A phenylalanine on a helix of PhoB3, a protein from Cytophagales, lies at the centre of the site considered here. In the starting model, side chains from a nanobody's framework and all three of its binding loops (CDR1 to CDR3) gather around this ring. Aliphatic and charged residues share its helix, and neighbouring loops complete the site.

Target sequence: MMSENYHVLFIDEDVFIRNILRHTLSAEFTITTLPNGIEAMSWLEQGHEPDIIVTELKLPHLDGRELIQLVRGSNLFGHIPILVLSVVDDSATRIDCLDRGADGYINKPFNPMEVRAKIRAILRRTQPSTASLVASY

Starting nanobody: QWQLVESGGGLVQAGGSLRLSCTASGFTISTYSNGWYRQTAGNEREWVAFINPRGRAFYADSVKGRFTISRDNAKNTVYLQMNSLKPEDTAVYYCATEDRNIVDELSWGQGTPVTVSS

The two are predicted to dock like this:
């Protein structure tokens, strides 16, 4: 019996953004929000297995570009899809993130419903049984 | 200790404009993200706009292009300029900022009602 939601790890230093995304996503997804890359890596290394990581690039201590690189270098969680949601808007940074293994990139300011739609699209392409899990609601 | 006081609400005809103000006391408003939520009877508060410490503004799609958030650091005040108002903008508007004591929570003002008549 499968009644569990997909699990989203969301990383952003801004409490408004974390609260907005938690509210938008919580009806459909299990969501964990964290304020920085150090806490995100610690959480992953404790054995938690999110279905997707959504991250800002400009984070204190361990920034999002470093986070992408560490995730992709791991035998344990290197396969997890990564969506970037960032204030950084230059093409060179966007290309670098995608080349390093990000699966998508959304510039801020953002529509929370667009973020939800991008998450659904990425999970649909990367998960074995996606049709019934992303039904309307 | 920390206080947010909203003002500027009222009754306005559709197509009209209002400017809401939120003045902070007990802390420096520009150190934190600050914003506006609104609430209609029987519904949860929904975000409207916020501005981060660097001054970058974010808007809900329903108000984009009609509302402008700004901050006057010298007056310790956040503004919401509301243009082209519609009846669906009728709500109690709340100023919000990061809570100093409780992680992942917001601190709220008392609210200022806005009514847009058709």

All structures and binding effects described here are computed predictions, with no measurements behind them. Numbering runs sequentially along each chain, without an antibody scheme, making the central ring target Phe16. Every substitution is in the nanobody, and each mutant is compared with the current lead, initially the starting design.

## Asp104Leu

Asp104Leu, in CDR3, is predicted to be very harmful. The aspartate forms a salt bridge with target Arg18, which leucine, similar in size but uncharged, cannot replace. The mutant has no reliable placement on the target, so the missing charge pair is an inferred cause.

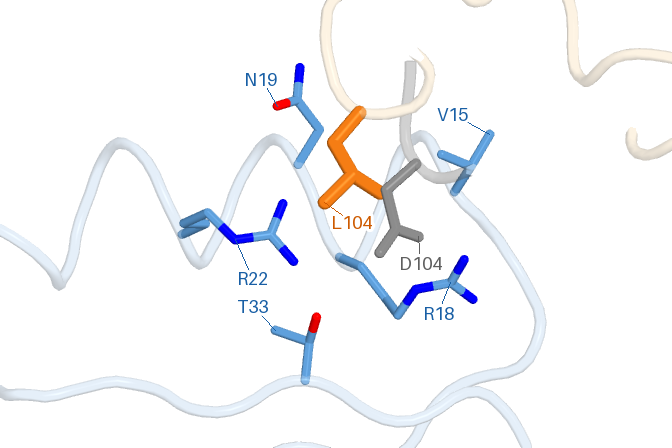
Asp104Leu, with the old side chain in gray, the new one in orange, and target Val15, Arg18, Asn19, Arg22 and Thr33 in blue. Throughout, dashed lines are the polar contacts of just the one model drawn; some don't hold up in repeat predictions, and the text doesn't count them.

## Phe50Val

In CDR2, Phe50Val brings a large predicted loss. The original ring lies against target Phe16, Ile17 and Ile20, the hydrophobic face of the helix. Valine is also nonpolar but probably too short to span that face, although its own contacts are uncertain.

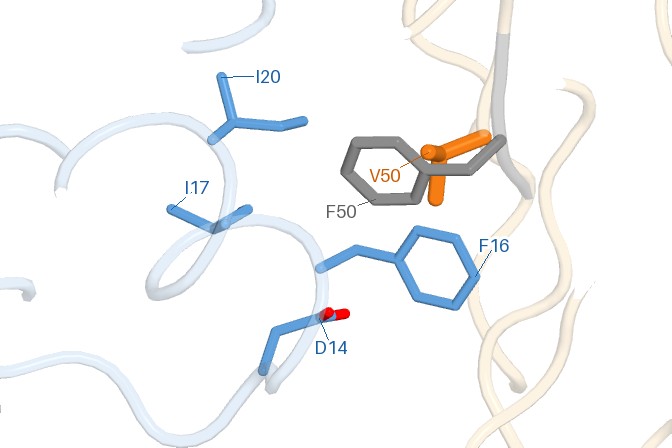
Phe50Val, overlaid on the earlier design's pose, with target Asp14, Phe16, Ile17 and Ile20.

## Arg56Phe

The CDR2 substitution Arg56Phe is predicted to be harmful. Arginine rests on target Val87 and hydrogen-bonds to the backbone of target Lys108. Phenylalanine cannot make that bond, and in this background no dependable model shows what it offers instead.

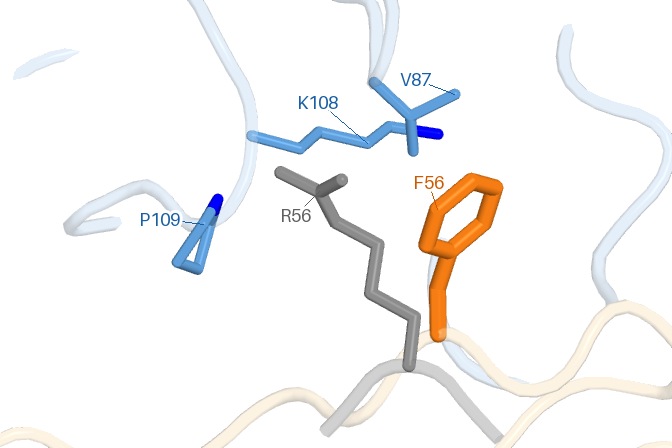
Arg56Phe beside target Val87, Lys108 and Pro109.

## Ser33Trp

A large loss is predicted for Ser33Trp, in CDR1. Serine hydrogen-bonds to target Asp14 while fitting against target Phe16. The mutant's arrangement is unresolved, but a bulky indole plausibly breaks the bond and crowds the central ring.

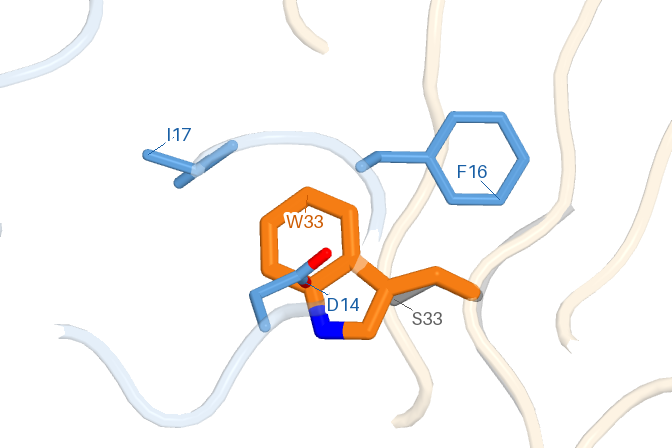
Ser33Trp, superimposed on the earlier design's pose, with target Asp14, Phe16 and Ile17.

## Phe58Leu

Phe58Leu, in CDR2, is predicted to do considerable harm. The phenylalanine reaches from Ile17 on the target helix to Lys108 and Pro109 on a target loop. Leucine may cover this junction poorly, though the mutant cannot be positioned with confidence.

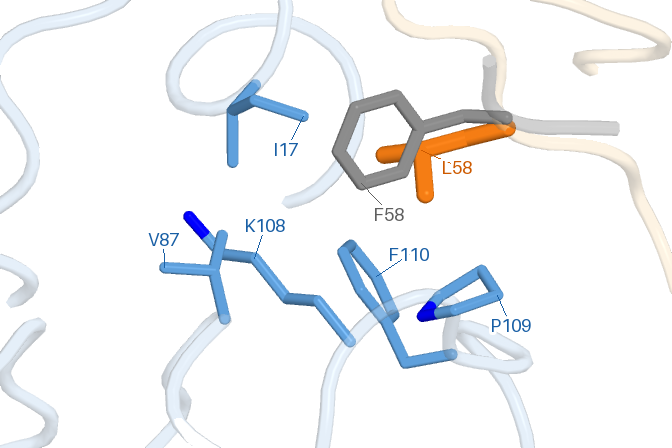
Phe58Leu among target Ile17, Val87, Lys108, Pro109 and Phe110.

## Phe58Ile

Phe58Ile also gives a large predicted loss, again without a trustworthy complex. Branching closer to the backbone than leucine does not make up for the ring, suggesting that hydrophobicity alone is insufficient here.

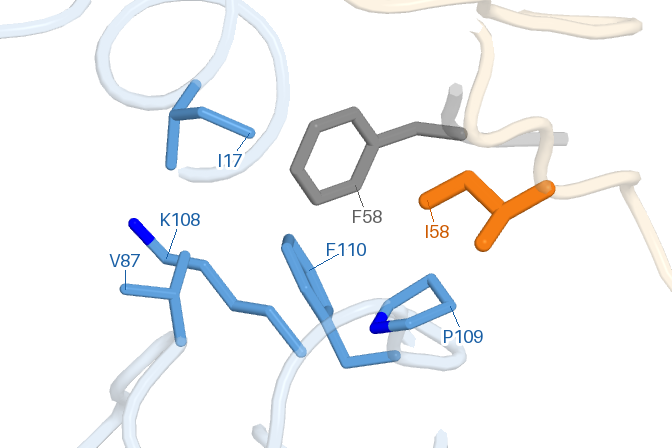
Phe58Ile among target Ile17, Val87, Lys108, Pro109 and Phe110.

## Phe50Tyr with Glu105Arg

Together, Phe50Tyr in CDR2 and Glu105Arg in CDR3 are predicted to be very harmful. The first adds a hydroxyl to a ring in hydrophobic surroundings, and the second reverses a charge that only grazes target Val15. Burying the hydroxyl could be costly, but the geometry is uncertain and neither substitution can be blamed individually.

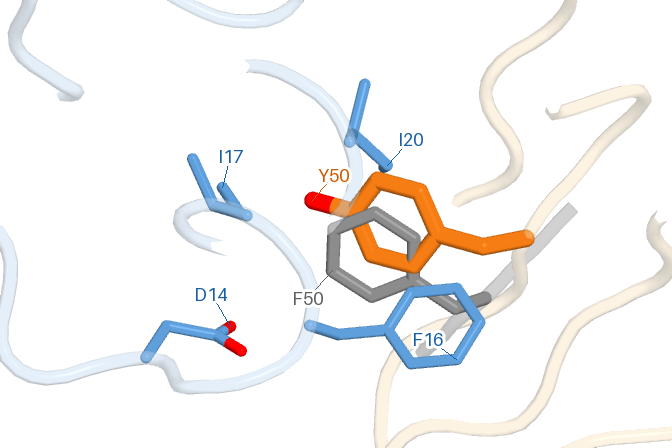
Phe50Tyr with target Asp14, Phe16, Ile17 and Ile20.

## Gly35Phe

Gly35Phe, in CDR1, carries a heavy predicted loss. Glycine makes only glancing contact with target Phe16, yet its lack of a side chain may leave room for that ring. An added phenyl group could compete for the space, though no clear binding mode emerges to confirm this.

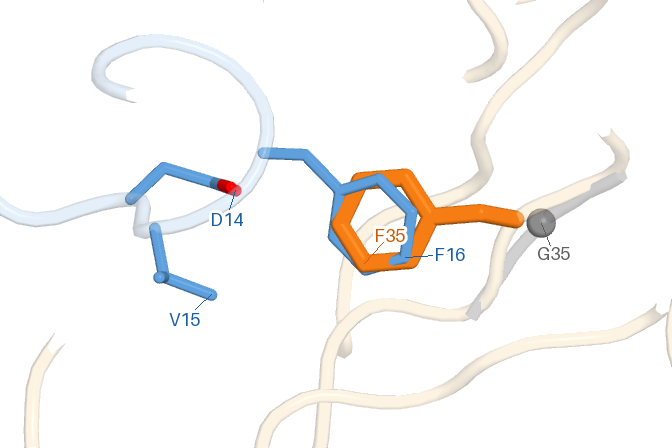
Gly35Phe, laid onto the earlier design's pose, with target Asp14, Val15 and Phe16.

## Arg54Asp with Phe58Gln

The CDR2 pair Arg54Asp and Phe58Gln is predicted to be helpful, and this mutant becomes the current lead. Arg54 only brushes target Val87, and Asp54 has no persistent target contact. Gln58 gives up the ring's contacts with target Ile17 and Lys108, keeps Pro109, and lies against Phe110, hydrogen-bonding to its backbone. Nanobody Arg56 meanwhile loses its bond to the target Lys108 backbone.

An amide is well suited to an exposed peptide group, which may explain the gain, but the credit belongs to the pair.

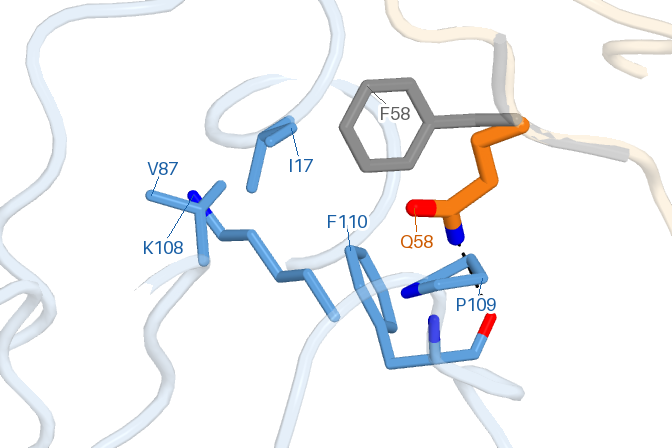
Phe58Gln with target Ile17, Val87, Lys108, Pro109 and Phe110.

## Arg56Phe in the new background

Arg56Phe now yields a predicted gain and is carried forward. In the lead it replaces, Arg56 touches target Val87 but lacks its backbone bond and sits near the like charge of target Lys58. Phe56 spreads over target Val87, Lys108 and Pro109, while nanobody Asp54 gains a salt bridge to target Lys58.

The reversal probably reflects what is being replaced: an arginine that has already lost its hydrogen bond is cheaper to give up, and Asp54 is now available to pair with the lysine.

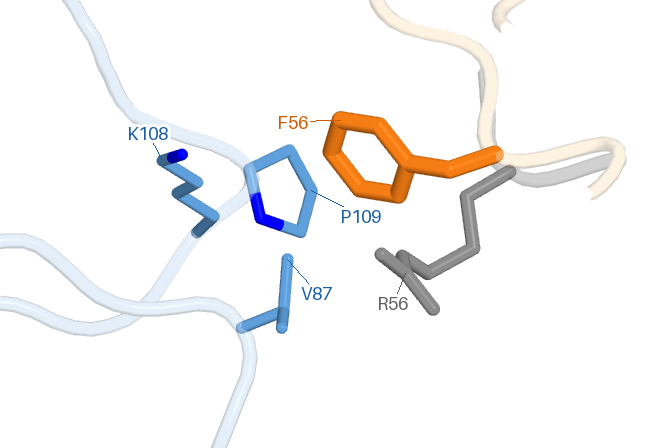
Arg56Phe with target Val87, Lys108 and Pro109.

## Ser33Lys with Gln58Trp

Combining Ser33Lys and Gln58Trp produces a large predicted loss. The substitutions remove the side chains that hydrogen-bond to target Asp14 and the target Phe110 backbone, and both add bulk. Either could contribute, and the modelled complex is too uncertain to say more.

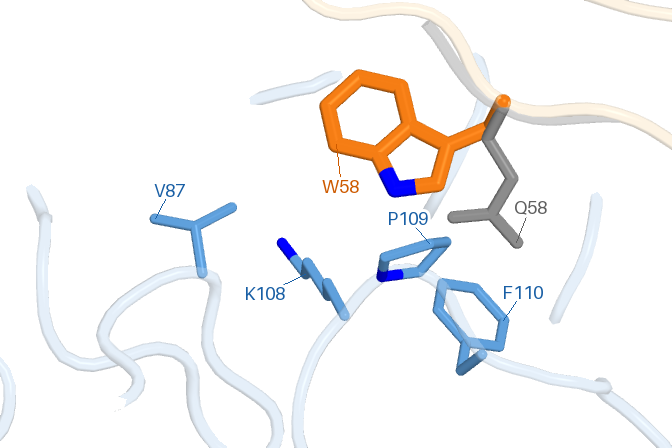
Gln58Trp, overlaid on the earlier design's pose, with target Val87, Lys108, Pro109 and Phe110.

## Gln58Leu

Gln58Leu is predicted to be very harmful. Leucine approaches glutamine in size, but its side chain cannot hydrogen-bond to the target Phe110 backbone, and the mutant finds no convincing fit. Its poor showing in both backgrounds suggests that this loop suits a flat ring or an amide better than a branched hydrocarbon.

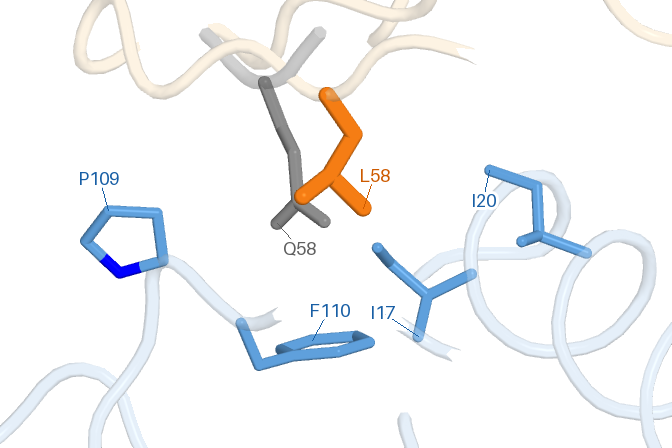
Gln58Leu with target Ile17, Ile20, Pro109 and Phe110.

## Asn34Met

Asn34Met, in CDR1, is predicted to be helpful and joins the current lead. Both residues make only marginal contact with target Phe16, so local contacts do not explain the gain. Farther away, nanobody Asp104 acquires a hydrogen bond to Thr33 on a target strand. Methionine may act indirectly, by changing how the nanobody's loops sit.

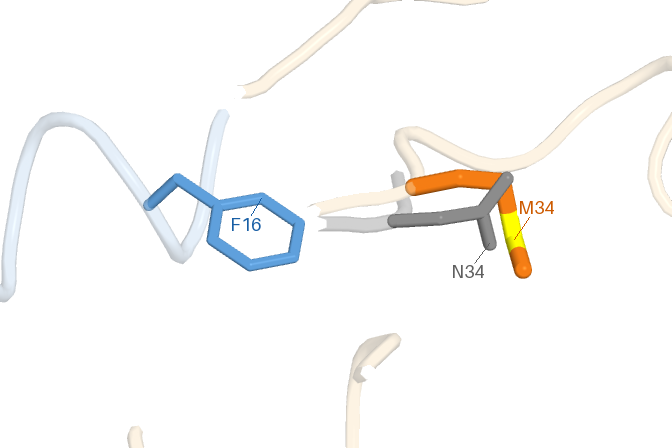
Asn34Met near target Phe16.

## Ala96Tyr

At the base of CDR3, Ala96Tyr leads to a large predicted loss. Alanine's methyl group sits directly against target Phe16. A phenol ring probably overfills this space, although the mutant's position on the target remains undetermined.

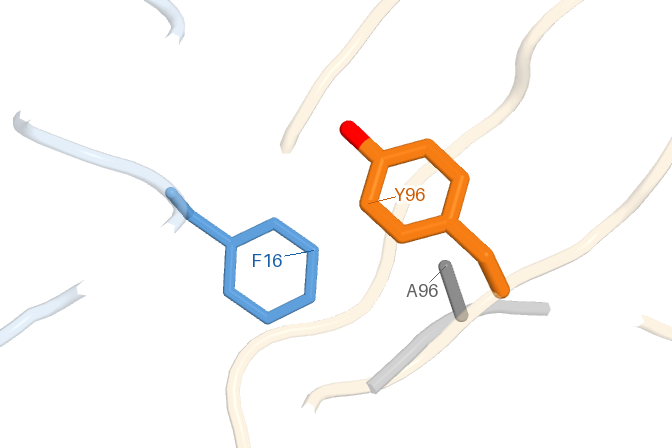
Ala96Tyr beside target Phe16.

## Ala96Ile

Ala96Ile is likewise predicted to be very harmful. Isoleucine still contacts target Phe16, but the bond between nanobody Asp104 and target Thr33 disappears. Taken with the tyrosine result, this suggests that extra bulk here disturbs the seating of the target.

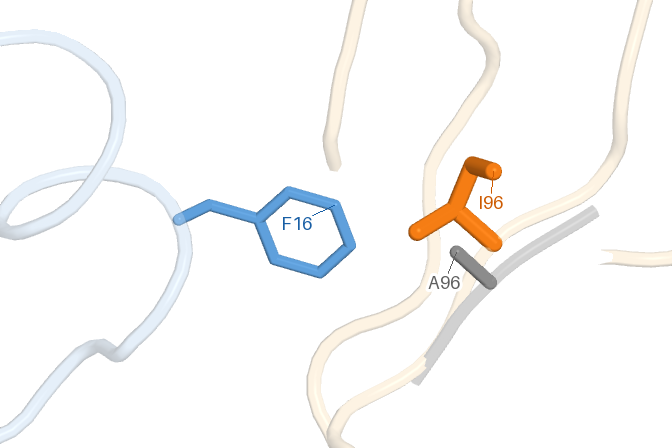
Ala96Ile beside target Phe16.

## Ser33Lys

On its own, Ser33Lys incurs a large predicted loss. Lysine might seem a natural partner for target Asp14, but no credible complex supports that pairing. As with tryptophan, the likely difficulty is a big side chain where serine fits closely against target Phe16.

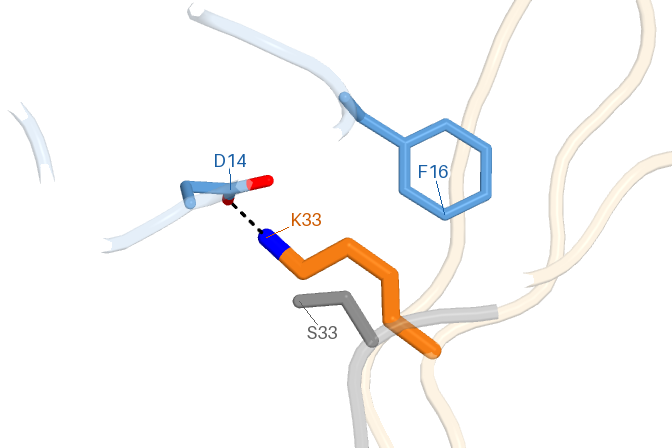
Ser33Lys with target Asp14 and Phe16.

## Phe50Glu

Phe50Glu is predicted to be harmful. Glutamate retains contact with target Phe16 and Ile17, but loses Ile20 and brings its negative charge close to target Asp14. Reduced hydrophobic coverage and repulsion probably both contribute.

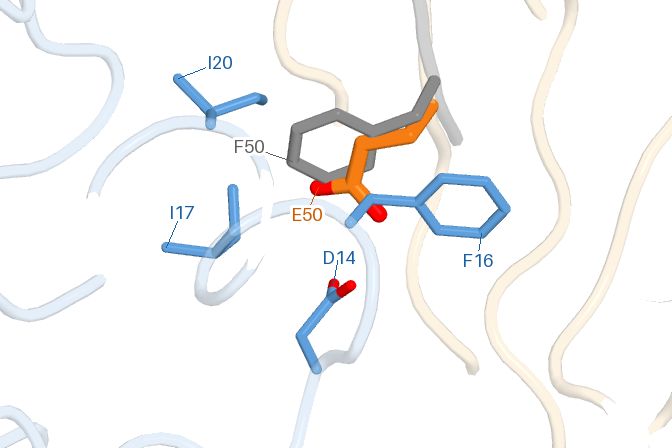
Phe50Glu with target Asp14, Phe16, Ile17 and Ile20.

## What PhoB3 asks of a binder

The best design of the series carries Asn34Met, Arg54Asp, Arg56Phe and Phe58Gln. It shows a large predicted gain over the start, and its interface is modelled with confidence.

Final nanobody: QWQLVESGGGLVQAGGSLRLSCTASGFTISTYSMGWYRQTAGNEREWVAFINPDGFAQYADSVKGRFTISRDNAKNTVYLQMNSLKPEDTAVYYCATEDRNIVDELSWGQGTPVTVSS

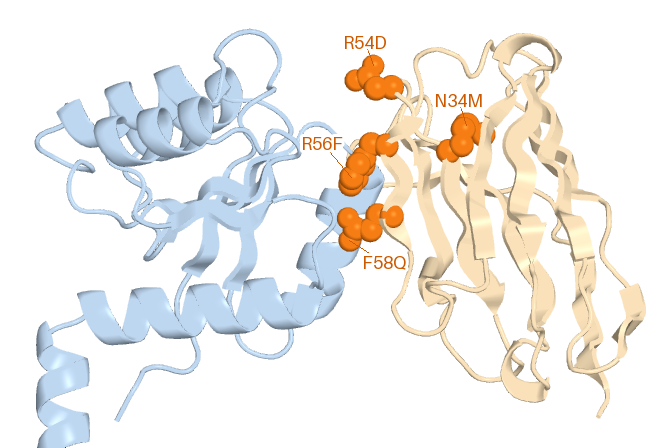
The final complex, with the target in pale blue, the nanobody in pale orange, and side chains that differ from the start as orange spheres.

The predictions favor a close enclosure of target Phe16, built from nanobody Tyr37, Phe50 and Leu106 together with small residues: Ser33, which also bonds to target Asp14, Gly35 and Ala96. Nanobody Phe50 and Trp47 extend the hydrophobic cover to target Ile20, while Glu98 and Leu106 meet target Val15. An acidic side chain is favored at position 104, where the final aspartate pairs with target Arg18 and Arg22, bonds to Thr33, and reaches Asn19 through a backbone hydrogen bond. Methionine is preferred to asparagine at 34, for reasons that remain unclear.

Along the target loops, the predictions favor a combination: nanobody Asp54 opposite target Lys58, Phe56 over target Val87, Lys108 and Pro109, and Gln58 bonded to the target Phe110 backbone. Framework Asp61 adds a hydrogen bond to target Asn111. The ring at 56 is predicted to help only in the background containing Asp54 and Gln58.

The predictions weigh against bulk at nanobody positions 33, 35 and 96, a short or acidic side chain at 50, leucine or isoleucine at 58, and a hydrophobic replacement for the acid at 104.